# Point mutations in a minibinder against the chaperone modulator CbpM

The target was the chaperone modulator CbpM from an unclassified Undibacterium.

Target sequence: MKLTIEGHVWLNNEGACSAQDLIEVSGLSSEELDELIANGVILPIDEQADRPLFQSHYLVTATTARRLRDDFELDQNGLVLALTLMRRIDELQEQLKAAHAQFDHAMLNQR

Starting binder: MDKNLKIAAYIAYLYFGNIDEFEEFIEQFLEEEPNESYRKAFDEVIEEIEENGEEELYEEILS

Predicted starting complex, target first:
Amino acid sequence: MKLTIEGHVWLNNEGACSAQDLIEVSGLSSEELDELIANGVILPIDEQADRPLFQSHYLVTATTARRLRDDFELDQNGLVLALTLMRRIDELQEQLKAAHAQFDHAMLNQR
Amino acid sequence: MDKNLKIAAYIAYLYFGNIDEFEEFIEQFLEEEPNESYRKAFDEVIEEIEENGEEELYEEILS
Repeated sequence: MKLTIEGHVWLNNEGACSAQDLIEVSGLSSEELDELIANGVILPIDEQADRPLFQSHYLVTATTARRLRDDFELDQNGLVLALTLMRRIDELQEQLKAAHAQFDHAMLNQR
Repeated sequence: MDKNLKIAAYIAYLYFGNIDEFEEFIEQFLEEEPNESYRKAFDEVIEEIEENGEEELYEEILS
């Protein structure tokens, strides 16, 4: 079974959400969210703000974290590793997509 | 051996979907973030998939 999250769509709510939004949407506790932030899995836009905001794509990340914890009974170490790896895989796939687009442009320009 | 790290490695493998691409990804990941516990978990998952297949590893991890 392939675990796939469709959290790629650009959210039109100015692309930002609060920590409370992350908690309410995902079902994580505030403590669980804080640990993901401390481990760099979920990053605030401005770490200096009293009430930090997060890019909206982290709504999917937080929901994924909750599902993995529930489905696999992962402790925080396992959860952090799984989410870190998935993020790195997503980044790799984005790089391949961008390179593919540049290749297509190069091929068209060589006509 | 940390079962939770092994489960996390298996989840990542399923997310990637190809054993050869996963091995290459893991090699690069560990170059950037060396971690002996991670390496052990990754190596065990890869070895077990190659020797015994995904189905047996799934049962072992989630039993």

All structures and binding changes here came from a prediction model and its interface score, not from lab measurements.

## Round 1: F29L, E32M, Y38F, L62I

Together, these mutations were predicted to impair binding severely. Binder F29, in helix 2, had rested against target L81, T84, L85 and R88, whereas leucine only grazed R88. Methionine could not keep E32's salt bridge to R88, and binder positions 38 and 62 let go of target L81 and F72, respectively. No single loss could be blamed, and the starting design remained the current lead.

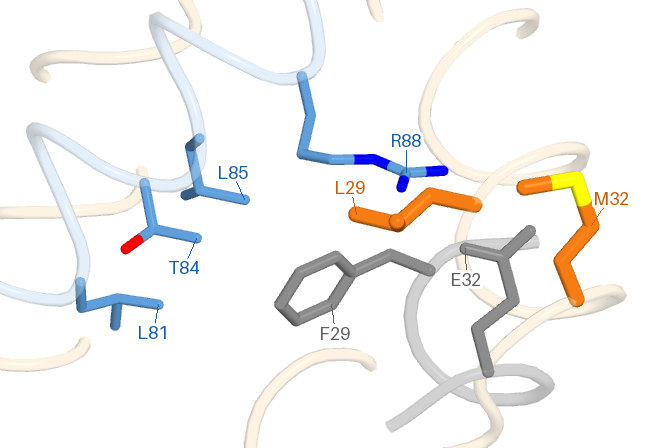
F29L and E32M beside target L81, T84, L85 and R88, with old side chains gray, new ones orange and target residues blue. These views use one predicted model apiece and draw its polar contacts as dashes; the discussion ignores those that don't recur across predictions.

## Round 2: F29L

Alone, F29L made a far poorer predicted binder. Leucine still leaned on target R88 but no longer reached L81, T84 or L85. Both side chains are hydrophobic, so the broad aromatic ring was probably needed to span this stretch of target helix.

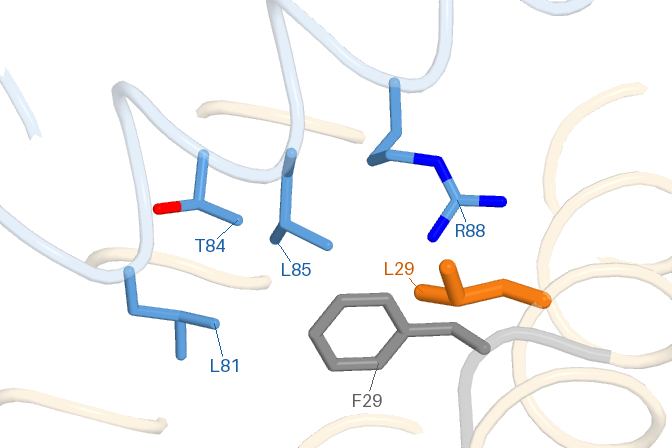
F29L with target L81, T84, L85 and R88.

## Round 3: E32V

The predicted effect of E32V was strongly negative. Valine, short and uncharged, cannot replace the glutamate's salt bridge to target R88. The model could not place this variant reliably, so the lost charge pair was a likely explanation rather than a visible one.

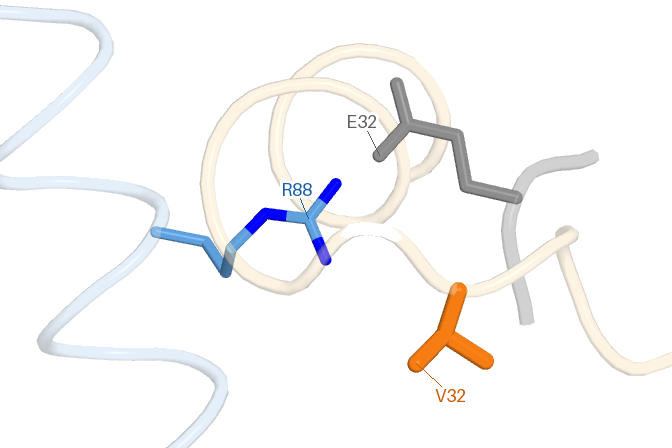
E32V laid onto the earlier design's pose, near target R88.

## Round 4: Y15H

Y15H left predicted binding about the same. The tyrosine, in binder helix 1, had lain against target M86 and I89 and hydrogen-bonded to D90. Histidine kept the hydrophobic contacts without the bond, suggesting that the bond contributed little. The current lead was unchanged.

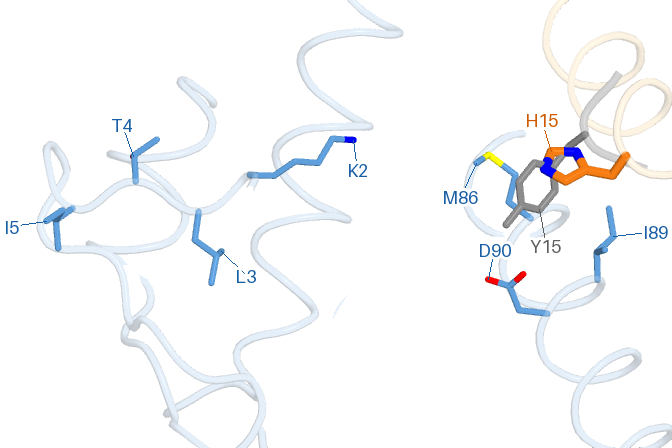
Y15H with nearby target residues, including M86, I89 and D90.

## Round 5: I7K

By the score, I7K was roughly level with the current lead. Isoleucine in helix 1 had nestled against target F72 and L74. Lysine kept L74 and traded the F72 packing for hydrogen bonds to the backbone of F72 and E73, where a target helix gives way to a loop. The exchange apparently broke even and was not adopted.

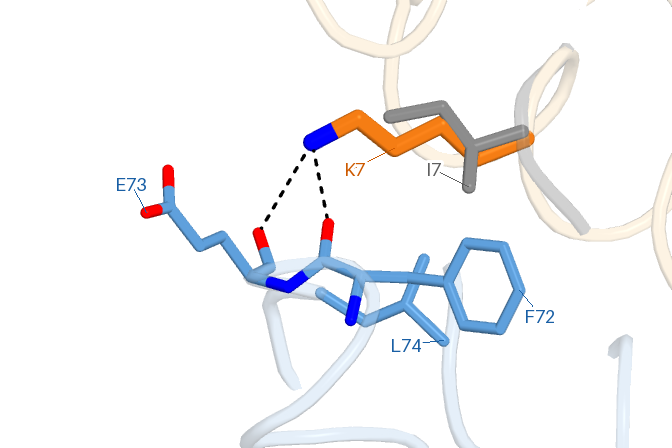
I7K with target F72, E73 and L74.

## Round 6: I7E, F25I, F29Y, E32T

This combination was predicted to bind far worse. No dependable pose emerged, so the new contacts were unknown. The mutations removed the salt bridge to target R88, altered both helix 2 phenylalanines covering L85, and put an acid where isoleucine had met F72 and L74. Any of these could have contributed.

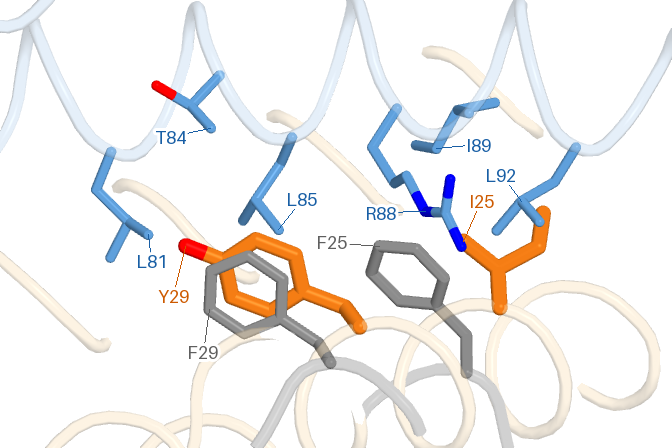
F25I and F29Y with target L81, T84, L85, R88, I89 and L92.

## Round 7: N4Q, I7K, F16L, E33N

These mutations were predicted to improve binding, and the variant became the current lead. Binder N4 had engaged only target D75. The longer glutamine hydrogen-bonded to the backbone of E73 and D75 and lay against L74, D75 and G78. Binder K7 bonded to the backbone of F72 and E73 while packing against F72 and L74. Binder L16 preserved the contact with target I89, and N33 gave up a glancing one with R88.

A closer grip on the target loop plausibly helped. However, I7K alone had been neutral and the others were not tested separately, so the credit belonged to the set.

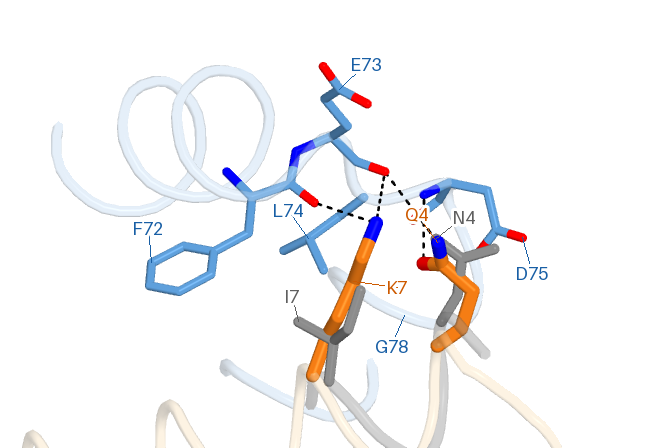
N4Q and I7K with target F72, E73, L74, D75 and G78.

## Round 8: Q4Y, K7M, I11Y, F25Y

The result was far inferior by the score. The model found no trustworthy arrangement of the complex. Methionine lacks the amine with which binder K7 had bonded to the target backbone, and tyrosine may have crowded the pocket of target L68, F72, L74 and A82 around binder I11. The replaced Q4 and F25 had also been interface residues, leaving the cause open.

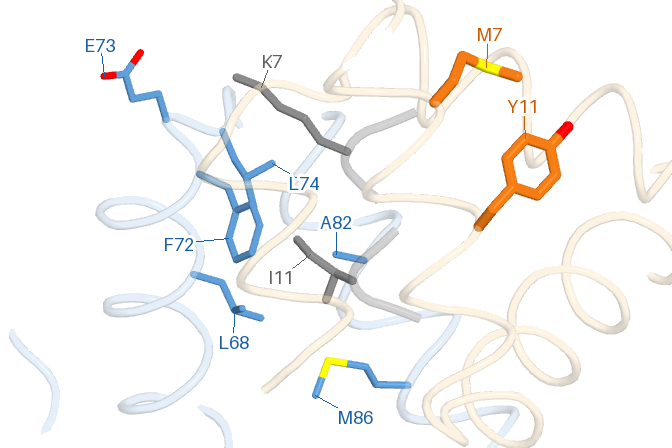
I11Y and K7M laid onto the earlier design's pose, with target L68, F72, E73, L74, A82 and M86.

## Round 9: E54P

E54P gave a better predicted binder and was carried forward as the current lead. Neither glutamate nor proline at this helix 4 position touched the target steadily. Elsewhere, binder F42 picked up a contact with target L81. Proline may have subtly adjusted the binder's fold, but the contacts did not really explain the gain.

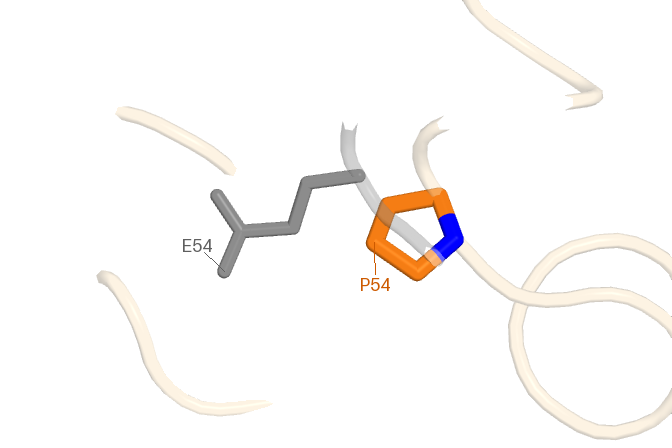
E54P, with no target residue close enough to be drawn.

## Round 10: F25L

F25L was predicted to impair binding. Phenylalanine had stretched across target L85, R88, I89 and L92, while leucine reached only R88 and I89. Binder Q28 also lost touch with L92. As at position 29, the smaller side chain seemed to cover too little hydrophobic surface.

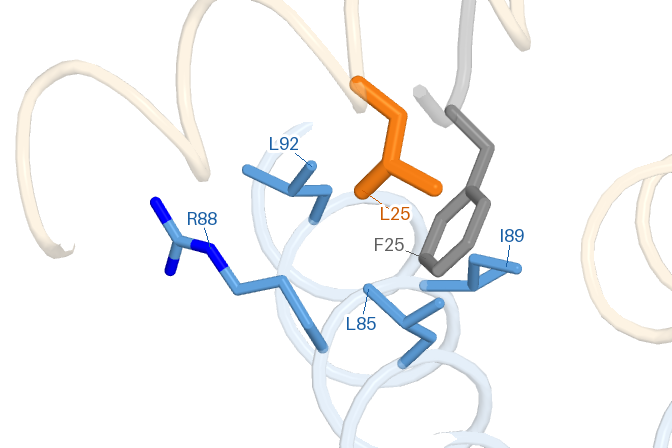
F25L with target L85, R88, I89 and L92.

## Round 11: K7H

The K7H variant was predicted to bind worse. Histidine retained the hydrogen bond to the target F72 backbone and the contact with L74, but lost the E73 bond and the packing against F72. Binder L62 also came away from F72. The shorter, stiffer side chain probably could not match lysine's reach.

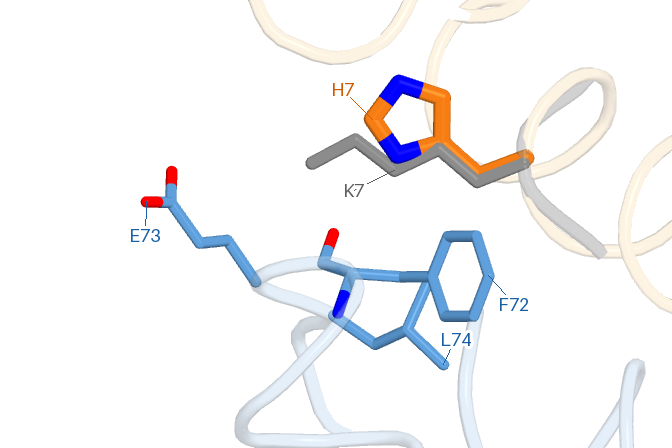
K7H with target F72, E73 and L74.

## Round 12: A12R, L16F, F25Y, Y38I

The predicted effect of this set was sharply negative. Without a reliable pose, any explanation was tentative. Binder A12 had sat against target L85, where a long, charged arginine might not fit. The other mutations changed residues facing target I89, the L85 to L92 stretch, and L81, although F16 merely restored the starting residue.

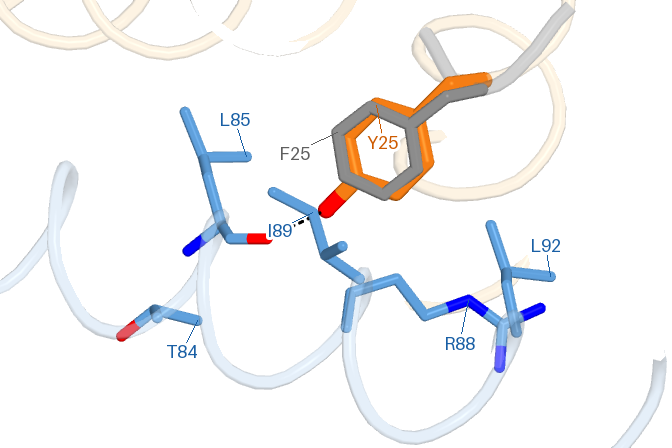
F25Y with target T84, L85, R88, I89 and L92.

## Round 13: I11V, L14E, Y38W, F42D

This variant was inferior by the score. Binder V11 held on to target L68, F72 and A82 but fell short of L74. In helix 3, W38 still met target L81, whereas D42 lost that contact. Position 14 only brushed target F72 before and after. Reduced hydrophobic coverage was a reasonable but unisolated explanation.

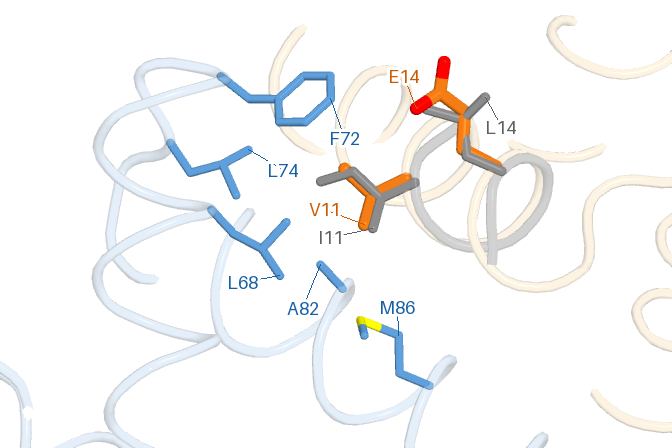
I11V and L14E with target L68, F72, L74, A82 and M86.

## Round 14: K7Y, L16D, Q28W, L62W

These mutations produced a much poorer predicted binder. Binder Y7 kept only target L74, forfeiting lysine's backbone bonds and F72 packing, and D16 set a charge against hydrophobic target I89. Binder W28 added R88 to its L92 contact, and W62 added a hydrogen bond to the backbone of F72, which it still lay against. Those additions evidently did not rescue the combination.

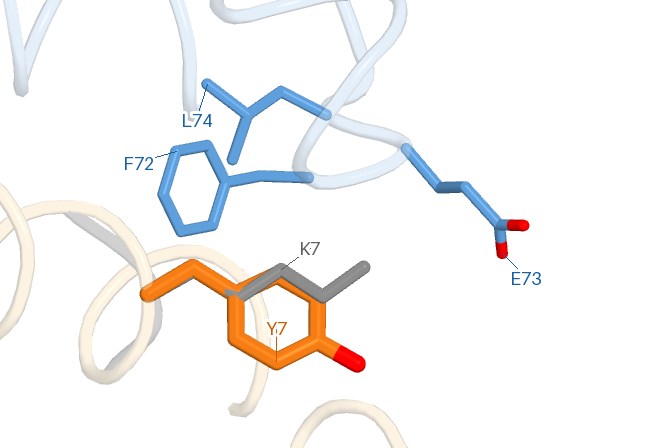
K7Y with target F72, E73 and L74.

## Round 15: A8L, L16Q, E32R, Y58W

This set was predicted to impair binding greatly. The model could not settle on a pose. Binder R32 would face target R88 with a like charge, and leucine might overfill the space that A8 had occupied against target L81 and A82. The residues facing target I89 and F72 changed too, so neither suspicion was confirmed.

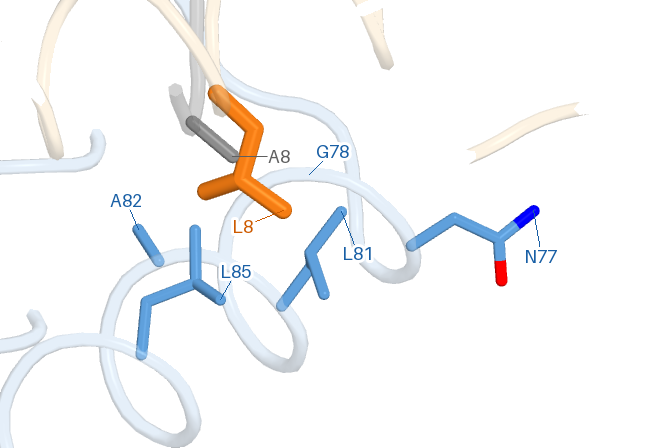
A8L laid onto the earlier design's pose, with target N77, G78, L81, A82 and L85.

## Round 16: K7Y, I11M, F25L, L62V

The variant was predicted to bind much worse. Binder Y7 made no backbone bonds and scarcely reached target L74. Binder M11 lost target A82, L25 lost L85 and L92, and V62 lost F72. New contacts elsewhere with target L81 and G78 apparently did not compensate. Only F25L had been shown to be unfavorable alone.

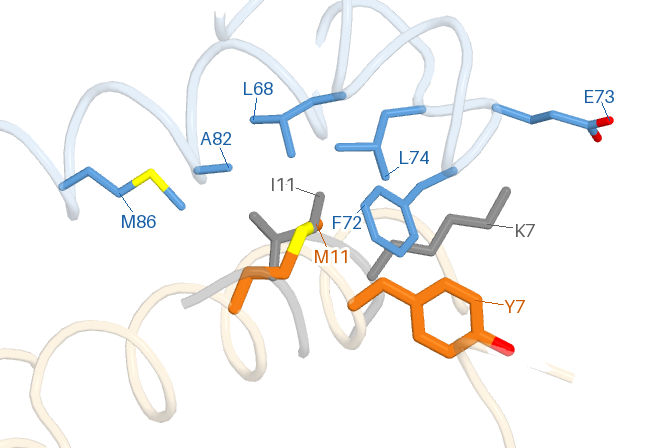
I11M and K7Y with target L68, F72, E73, L74, A82 and M86.

## Round 17: Y15N

The predicted effect of Y15N was essentially neutral, and the current lead stayed. Asparagine lost the contacts with target D90 and only skimmed M86 and I89, while binder I11 shifted from target A82 to M86. Together with Y15H, this suggested that position 15 carried little of the interface.

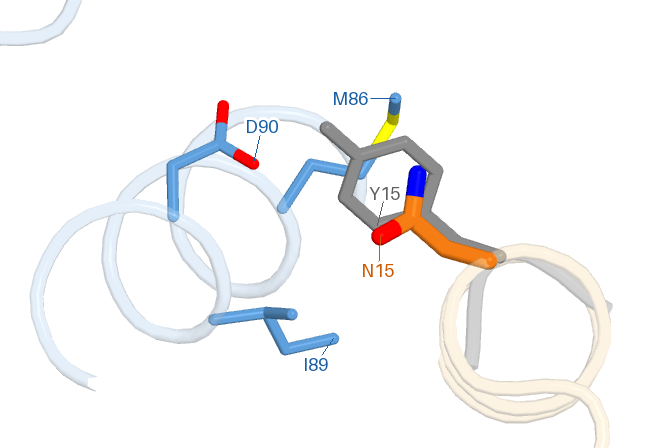
Y15N with target M86, I89 and D90.

## Round 18: K7N

K7N made a poorer predicted binder. Like histidine, asparagine kept target L74 and the F72 backbone bond, but neither bonded to E73 nor packed against F72. Isoleucine had offered that packing, and lysine the E73 bond with or without it, so the position seemed to need at least one of these.

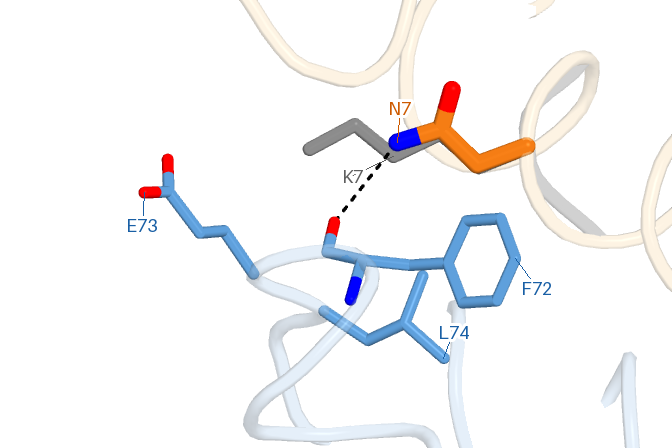
K7N with target F72, E73 and L74.

## The best design and what CbpM wants

The best design came from round 9 and carried N4Q, I7K, F16L, E33N and E54P. It was superior to the start by the score, with a confidently modelled interface.

Final binder: MDKQLKKAAYIAYLYLGNIDEFEEFIEQFLEENPNESYRKAFDEVIEEIEENGPEELYEEILS

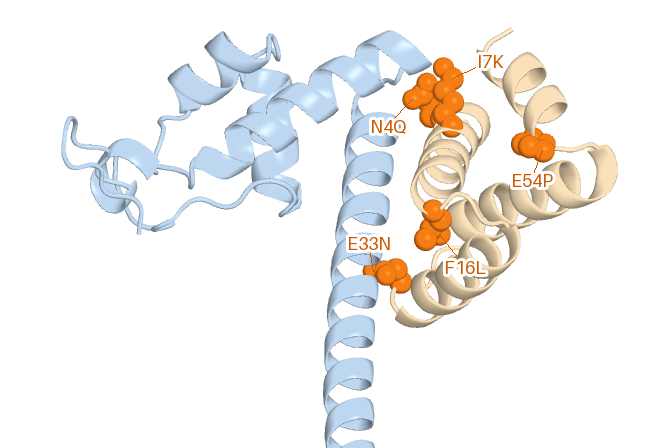
The final complex, with the target pale blue, the binder pale orange and side chains differing from the start as orange spheres.

The predictions favored phenylalanines at binder positions 25 and 29, covering the target helix around L85, and a glutamate at 32 to pair with target R88. At target F72, E73 and L74, they favored a long lysine at binder position 7 over histidine or asparagine. Glutamine at 4, leucine at 16 and asparagine at 33 were supported only as part of a set, while proline at 54 helped without touching the target.

Evidence from combined mutations more weakly favored small residues at binder positions 8 and 12, isoleucine at 11, and hydrophobic side chains facing target L81 (38 and 42) and F72 (58 and 62). Position 15 tolerated smaller polar residues. The changes the predictions most clearly argued against were shrinking either helix 2 phenylalanine at the interface, removing the acid opposite target R88, and swapping K7 for a shorter polar side chain.